Side-chain substitutions in a minibinder for ribosomal protein uS15

The target is small ribosomal subunit protein uS15 from Fusobacterium nucleatum subsp. nucleatum.

Target sequence: MRTKAEIIKEFGKSEADTGSTEVQIALLTEKINHLTEHLRVHKKDFHSRLGLLKMVGQRKRLLAYLTKKDLEGYRALIAKLGIRK

Starting binder sequence: SAEEFFAATAKYLKSYLREYLGVEGITDAEVQSLLDLGIKLGKEAYKNGTLDEEADKWVDSILKKLGLDPNDEDTIDYLKQLFEIIHEVIADNQ

The two are predicted to dock like this:
Amino acid sequence: MRTKAEIIKEFGKSEADTGSTEVQIALLTEKINHLTEHLRVHKKDFHSRLGLLKMVGQRKRLLAYLTKKDLEGYRALIAKLGIRK
Amino acid sequence: SAEEFFAATAKYLKSYLREYLGVEGITDAEVQSLLDLGIKLGKEAYKNGTLDEEADKWVDSILKKLGLDPNDEDTIDYLKQLFEIIHEVIADNQ
Repeated sequence: MRTKAEIIKEFGKSEADTGSTEVQIALLTEKINHLTEHLRVHKKDFHSRLGLLKMVGQRKRLLAYLTKKDLEGYRALIAKLGIRK
Repeated sequence: SAEEFFAATAKYLKSYLREYLGVEGITDAEVQSLLDLGIKLGKEAYKNGTLDEEADKWVDSILKKLGLDPNDEDTIDYLKQLFEIIHEVIADNQ
């Protein structure tokens, strides 16, 4: 799992870019991927499954916002993160 | 506990309906009614082995009651995943 600082460095517009939509989507994607791997082993961790569903919804909301704000930025970001929608 | 899980689920469902789907004015009682239906259908799915059928019923009821788009595949998929979690919690607490 990459650190928050590593994600800000890769996806932020500057080293201080902690709150941009792109950074938030990247942080959520890292957490989603990590929790998805956890749940492959711990299938009855229902609170974590609810948490995963919550994070997926949050990411969808941010992606929808990014689509309206910067469609080309959205396309570049989903390709870079491997998000199919 | 299952009770604590379903209380958290109600808060999450309310937030999802209001913030993501724009269902304004939905009350805590209405959200609880939708969740109670999900629990009832989850119990039927466990008893009868009919997960897909009961999931479809729950999702369709939500979409119709709230006037939501019946062809919104993202919302349908999201609600089905939530129903699967409800069903599995019920099964685990037998």

All structures and binding effects described here are computed predictions, and it would take experiments to confirm them.

Round 1. The starting binder takes three substitutions: E19Y in helix 1, and Y78H and I85E in helix 4. Originally, E19 forms a salt bridge with target R61, Y78 rests on target L53, and I85 lies against target R49. The modelled interface deteriorates sharply, and the start remains the current lead. No reliable bound arrangement emerges. Giving up a charge pair and making two packing residues more polar could each hurt, but their effects cannot be separated.

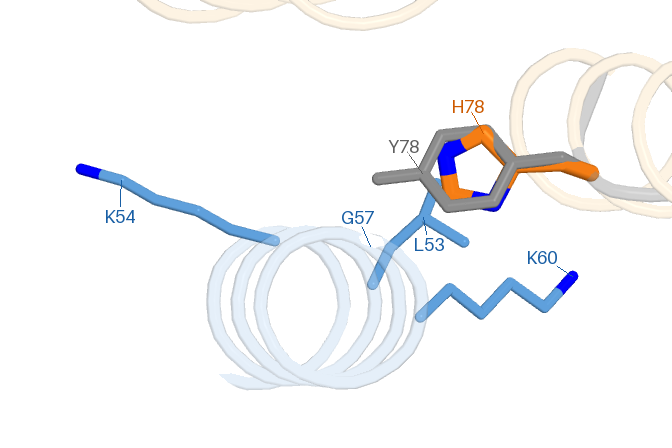
Y78H, with the variant overlaid on the earlier pose, showing the old side chain in gray, the new one in orange, and target L53, K54, G57 and K60 in blue. Here and below, any dashes link polar atoms that lie close in one sampled model; the text counts only contacts that most of the models share.

Round 2. I85Y replaces the binder isoleucine beside target R49 with an aromatic residue. This variant is expected to be a weaker binder and is set aside. Its placement on the target is uncertain, so the idea that the ring is too bulky for this spot is only an inference.

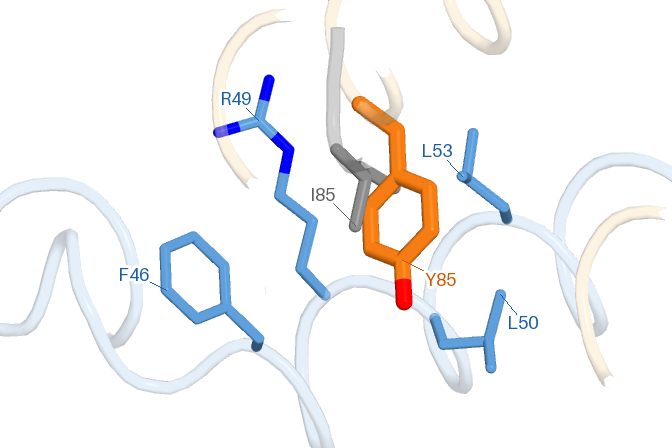
Binder I85Y among target F46, R49, L50 and L53.

Round 3. L82I moves the branch point of a helix 4 side chain that touches target L53. The modelled interface improves, making this the current lead. I82 still meets L53, while binder A8 reaches target L50, binder Y16 reaches target K60, and binder Y20 hydrogen-bonds to the backbone of target G57. Binder Q81 leaves L53, and binder E88 loses its salt bridge with target R49. The new shape may let helix 1 settle more favorably against the target.

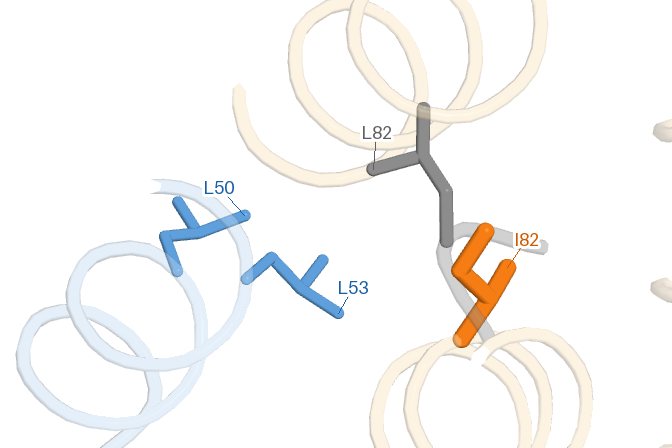
Binder L82I next to target L50 and L53.

Round 4. E88D shortens an acidic helix 4 residue that, in the current lead, leans on target K43 and F46. The modelled interaction gets much stronger, and the substitution is carried forward. D88 keeps the F46 contact and restores the salt bridge with target R49. Binder Q81 trades a hydrogen bond to R49 for contact with target L53. The shorter side chain probably holds its charge in a better place to pair with the arginine.

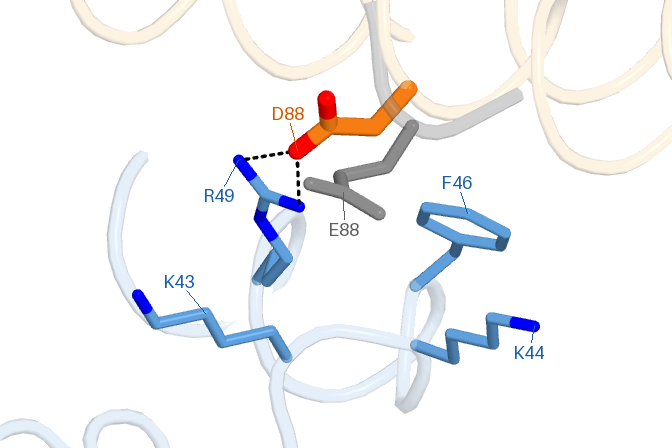
Binder E88D with target K43, K44, F46 and R49.

Round 5. I85M puts a flexible, unbranched side chain where the binder's isoleucine now touches target R49 and L53. The result is expected to be a far weaker binder, so I85 stays. There is no dependable pose to inspect. Since methionine is also nonpolar, this position seems to need isoleucine's compact shape as well as its hydrophobicity.

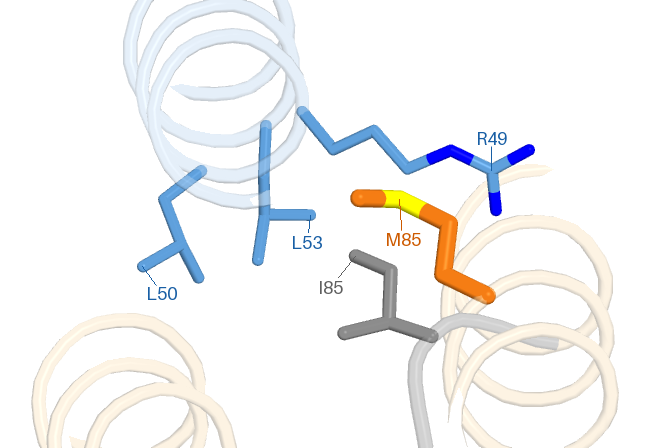
Binder I85M beside target R49, L50 and L53.

Round 6. Y78Q removes a helix 4 tyrosine that sits against target L53 and V56 and hydrogen-bonds to the L53 backbone. The modelled interface deteriorates badly, and the current lead stands. Glutamine preserves the hydrogen bond but loses the packing, and the salt bridge between binder E19 and target R61 also disappears. This suggests that much of the tyrosine's value lies in its ring covering nonpolar surface.

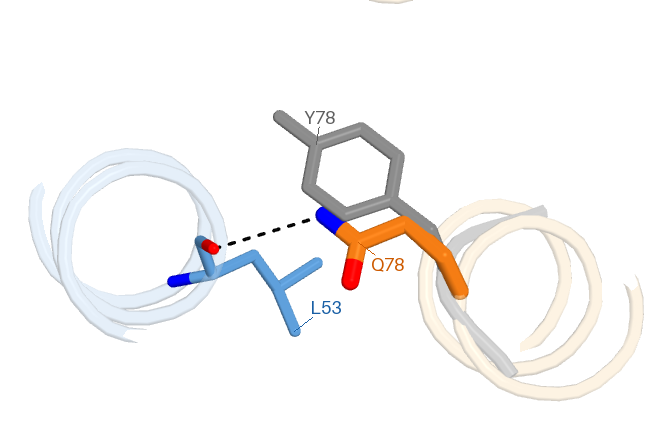
Y78Q near target L53, with the old binder overlaid on the new pose.

Round 7. F5I, Y12V and Y20T replace three aromatic residues in helix 1 with smaller, branched ones. F5 touches target F46, H47 and L50, and Y12 touches target L50, L53 and K54. Y20 lies along target K60 and R61 and hydrogen-bonds to the target backbone at G57 and R61. Together they make the modelled interaction stronger, and all three join the current lead. I5 retains F46 and H47, V12 retains L50, and T20 nestles against G57, K60 and R61 with the G57 hydrogen bond intact. Binder T9 and I85 gain contact with target L50, as binder Y16 does with target G57. Smaller side chains may let their neighbors approach, though no single substitution can take the credit.

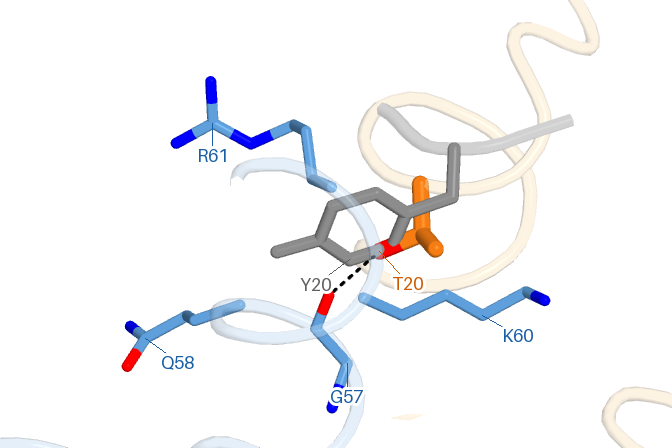
Y20T near target G57, Q58, K60 and R61, with the old binder superimposed on the new pose.

Round 8. I85R introduces a positive charge where the binder's isoleucine meets target R49 and L50. The modelled interaction becomes much weaker, and the variant is dropped. R85 still touches R49 but loses L50, and binder D88 comes away from target F46. Repulsion between the neighboring arginines probably adds to the cost of losing the isoleucine.

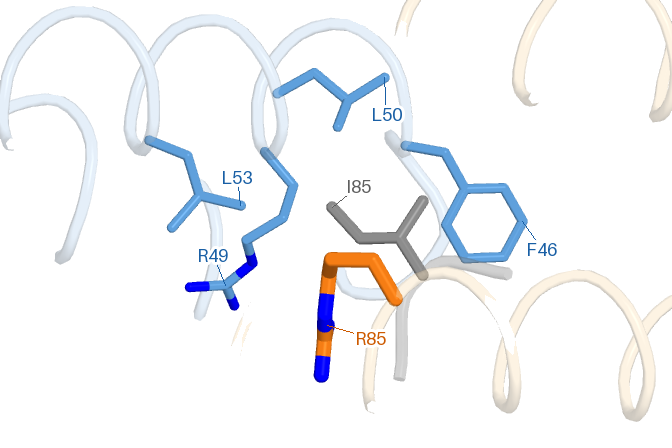
Binder I85R with target F46, R49, L50 and L53.

Round 9. Y16P places proline in helix 1, replacing a tyrosine that contacts target G57 and K60. A far weaker binder is expected, so Y16 is retained. The variant cannot be placed on the target with confidence. Proline lacks the backbone hydrogen that a helix relies on, so it may distort helix 1 as well as removing the ring.

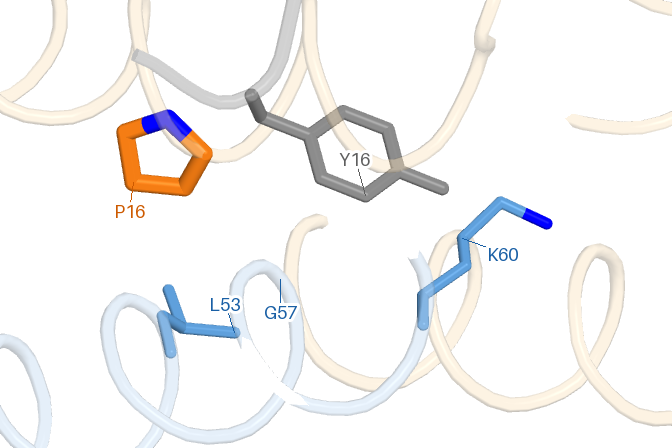
Binder Y16P near target L53, G57 and K60.

Round 10. This round combines T9I, V12F and T20D in helix 1. T9 and V12 both touch target L50, while T20 contacts target G57, K60 and R61 and hydrogen-bonds to the G57 backbone. The modelled interface deteriorates, and none is kept. I9 stays on L50, F12 spreads to target L53 and K54, and D20 forms a salt bridge with R61. However, the G57 hydrogen bond vanishes, and binder Y16 leaves G57 and K60. These losses may outweigh the gains, but this round alone cannot assign blame.

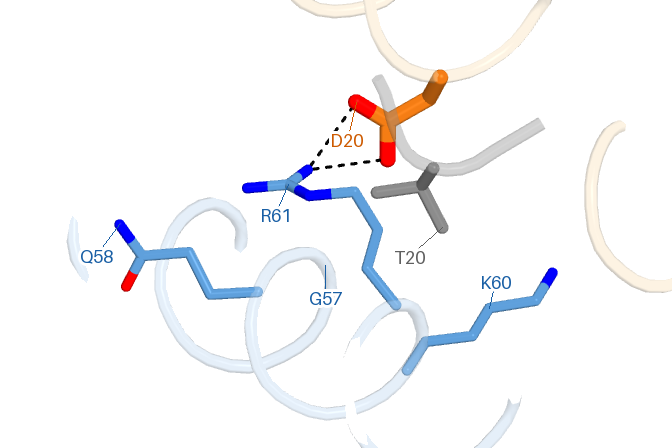
Binder T20D with target G57, Q58, K60 and R61.

Round 11. D52K reverses a charge in binder helix 3, at a position with no lasting target contact. The modelled interaction is essentially unchanged, and the current lead keeps D52. The lysine finds no steady partner either, which probably explains the indifference.

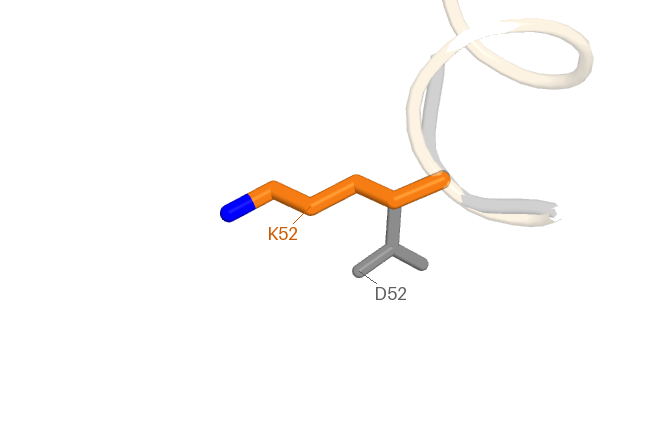
Binder D52K, with no target residue close enough to draw.

Round 12. I5H, E19K and D88V arrive together. Beforehand, binder I5 touches target F46 and H47, binder E19 only grazes target R61, and binder D88 contacts F46 while pairing with target R49. The modelled interaction gets weaker, so all three are discarded. H5 keeps only F46, K19 lies against R61, and V88 makes no consistent contact. Binder D74 and D77 gain salt bridges with target R84, evidently without compensating. Given round 4, the lost R49 pairing is a plausible cause, though it is not isolated here.

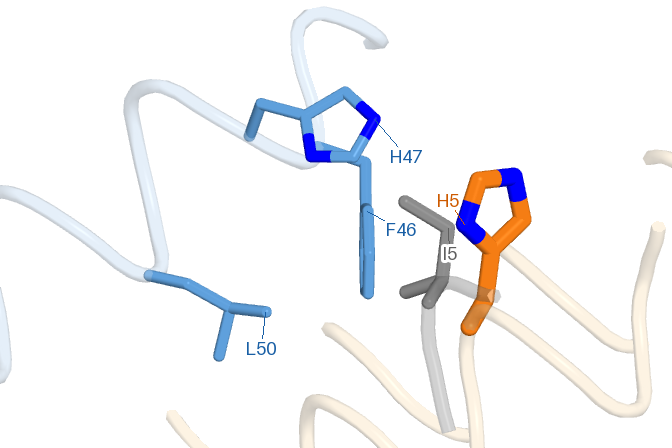
Binder I5H beside target F46, H47 and L50.

Round 13. D74Y replaces a helix 4 aspartate that forms a salt bridge with target K60 and touches target K85. Predicted binding stays about level, and the substitution is not adopted. Y74 rests against K60 and hydrogen-bonds to the backbone of target V56, which may roughly repay the lost charge pair.

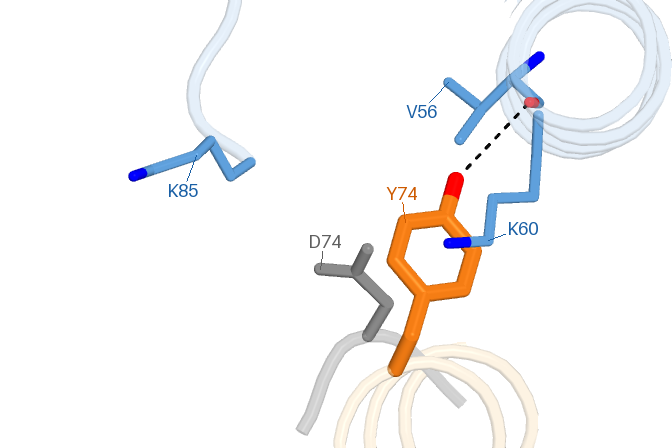
Binder D74Y with target V56, K60 and K85.

Round 14. T20S trims a methyl group from the binder threonine that touches target G57, K60 and R61 and hydrogen-bonds to the G57 backbone. The modelled interface is about as good as before, leaving T20 in place. Serine gives up the packing but keeps the hydrogen bond, suggesting that the bond matters more.

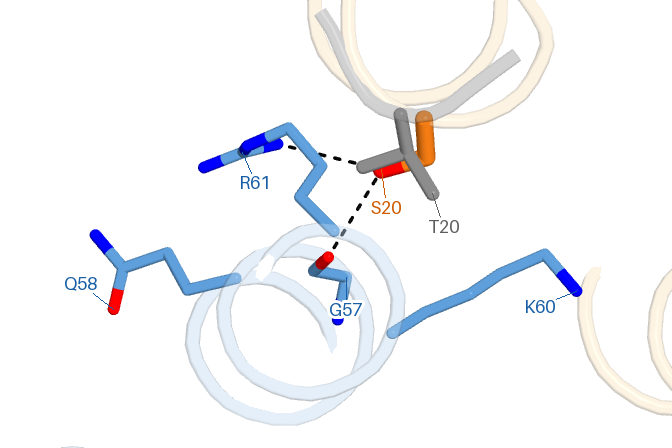
Binder T20S near target G57, Q58, K60 and R61.

Round 15. T20D, now on its own, swaps the same threonine and its hydrogen bond to target G57 for an acidic side chain. The variant is expected to bind more weakly and is not kept. D20 touches G57 and forms a salt bridge with target R61, but the backbone bond is gone. Binder Y16 also loses target G57 and K60, and binder D74 loses its pairing with K60. A likely reason is that charged aspartate, unlike tyrosine, threonine or serine, has no hydroxyl to donate a hydrogen bond.

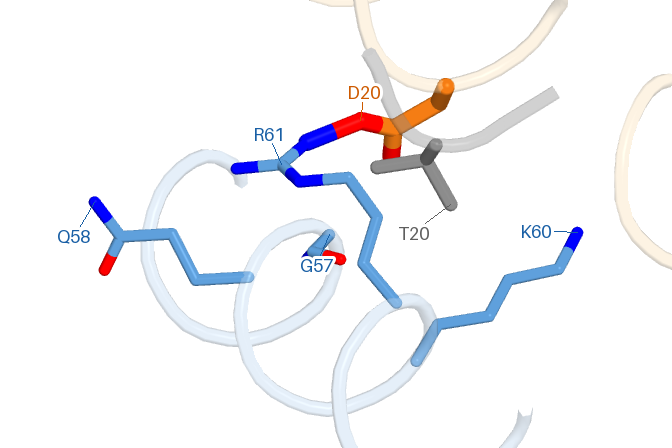
Binder T20D beside target G57, Q58, K60 and R61.

Round 16. D36N neutralizes a residue in binder helix 2 that has no regular contact with the target. The modelled interaction holds steady, and the current lead is unchanged. N36 also stays out of the interface, so the charge here appears to matter little.

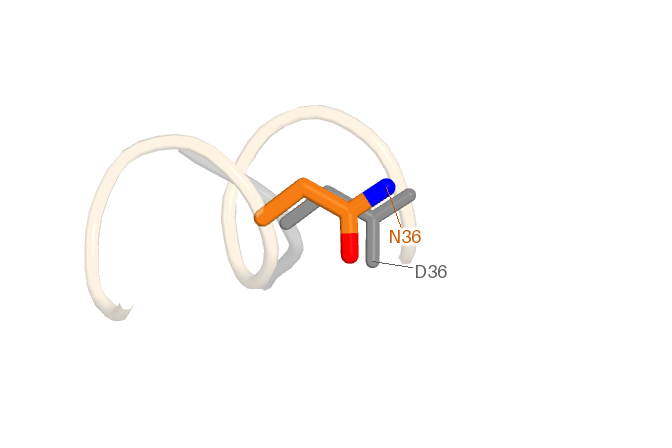
Binder D36N, with no target residue near enough to show.

Round 17. I5M lengthens the helix 1 side chain that touches target F46 and H47. The variant is expected to be a comparable binder, and I5 stays. M5 keeps both contacts and adds target L50. The contacts do not explain why that extra reach brings no clear benefit.

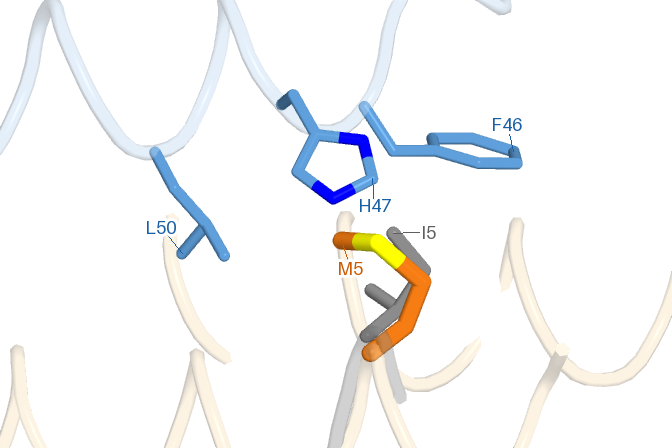
Binder I5M with target F46, H47 and L50.

The best design overall is the one from round 7, carrying F5I, Y12V, Y20T, L82I and E88D. It has a confidently modelled interface and is expected to be a much stronger binder than the start.

Final binder sequence: SAEEIFAATAKVLKSYLRETLGVEGITDAEVQSLLDLGIKLGKEAYKNGTLDEEADKWVDSILKKLGLDPNDEDTIDYLKQIFEIIHDVIADNQ

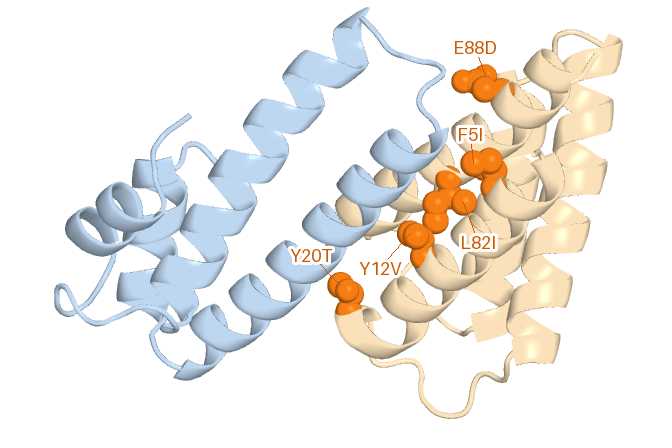
The whole final complex, with the target in pale blue, the binder in pale orange, and side chains that differ from the start as orange spheres.

The predictions favor a binder whose helices 1 and 4 cover the target's nonpolar F46, L50 and L53, with acidic residues meeting the positive charges nearby. On helix 4, that means tyrosine at 78, isoleucine at 82 and 85, and a short aspartate at 88 to pair with target R49. Binder Q81, V89 and D92 add contacts with target L53, F46 and K44, although these positions are never varied.

On helix 1, the predictions favor keeping Y16 and placing a hydroxyl at 20 to bond with the backbone of target G57, where threonine and serine serve about equally. Modest nonpolar side chains at 5 and 12 suit the surface around target F46 and L50, though their advantage over aromatics appears only in combined substitutions. Binder positions 36, 52 and 74 tolerate the changes tried. The substitutions to avoid are aromatic, flexible or charged replacements at 85, loss of the ring at 78, proline at 16, and aspartate at 20, even though it offers a new salt bridge.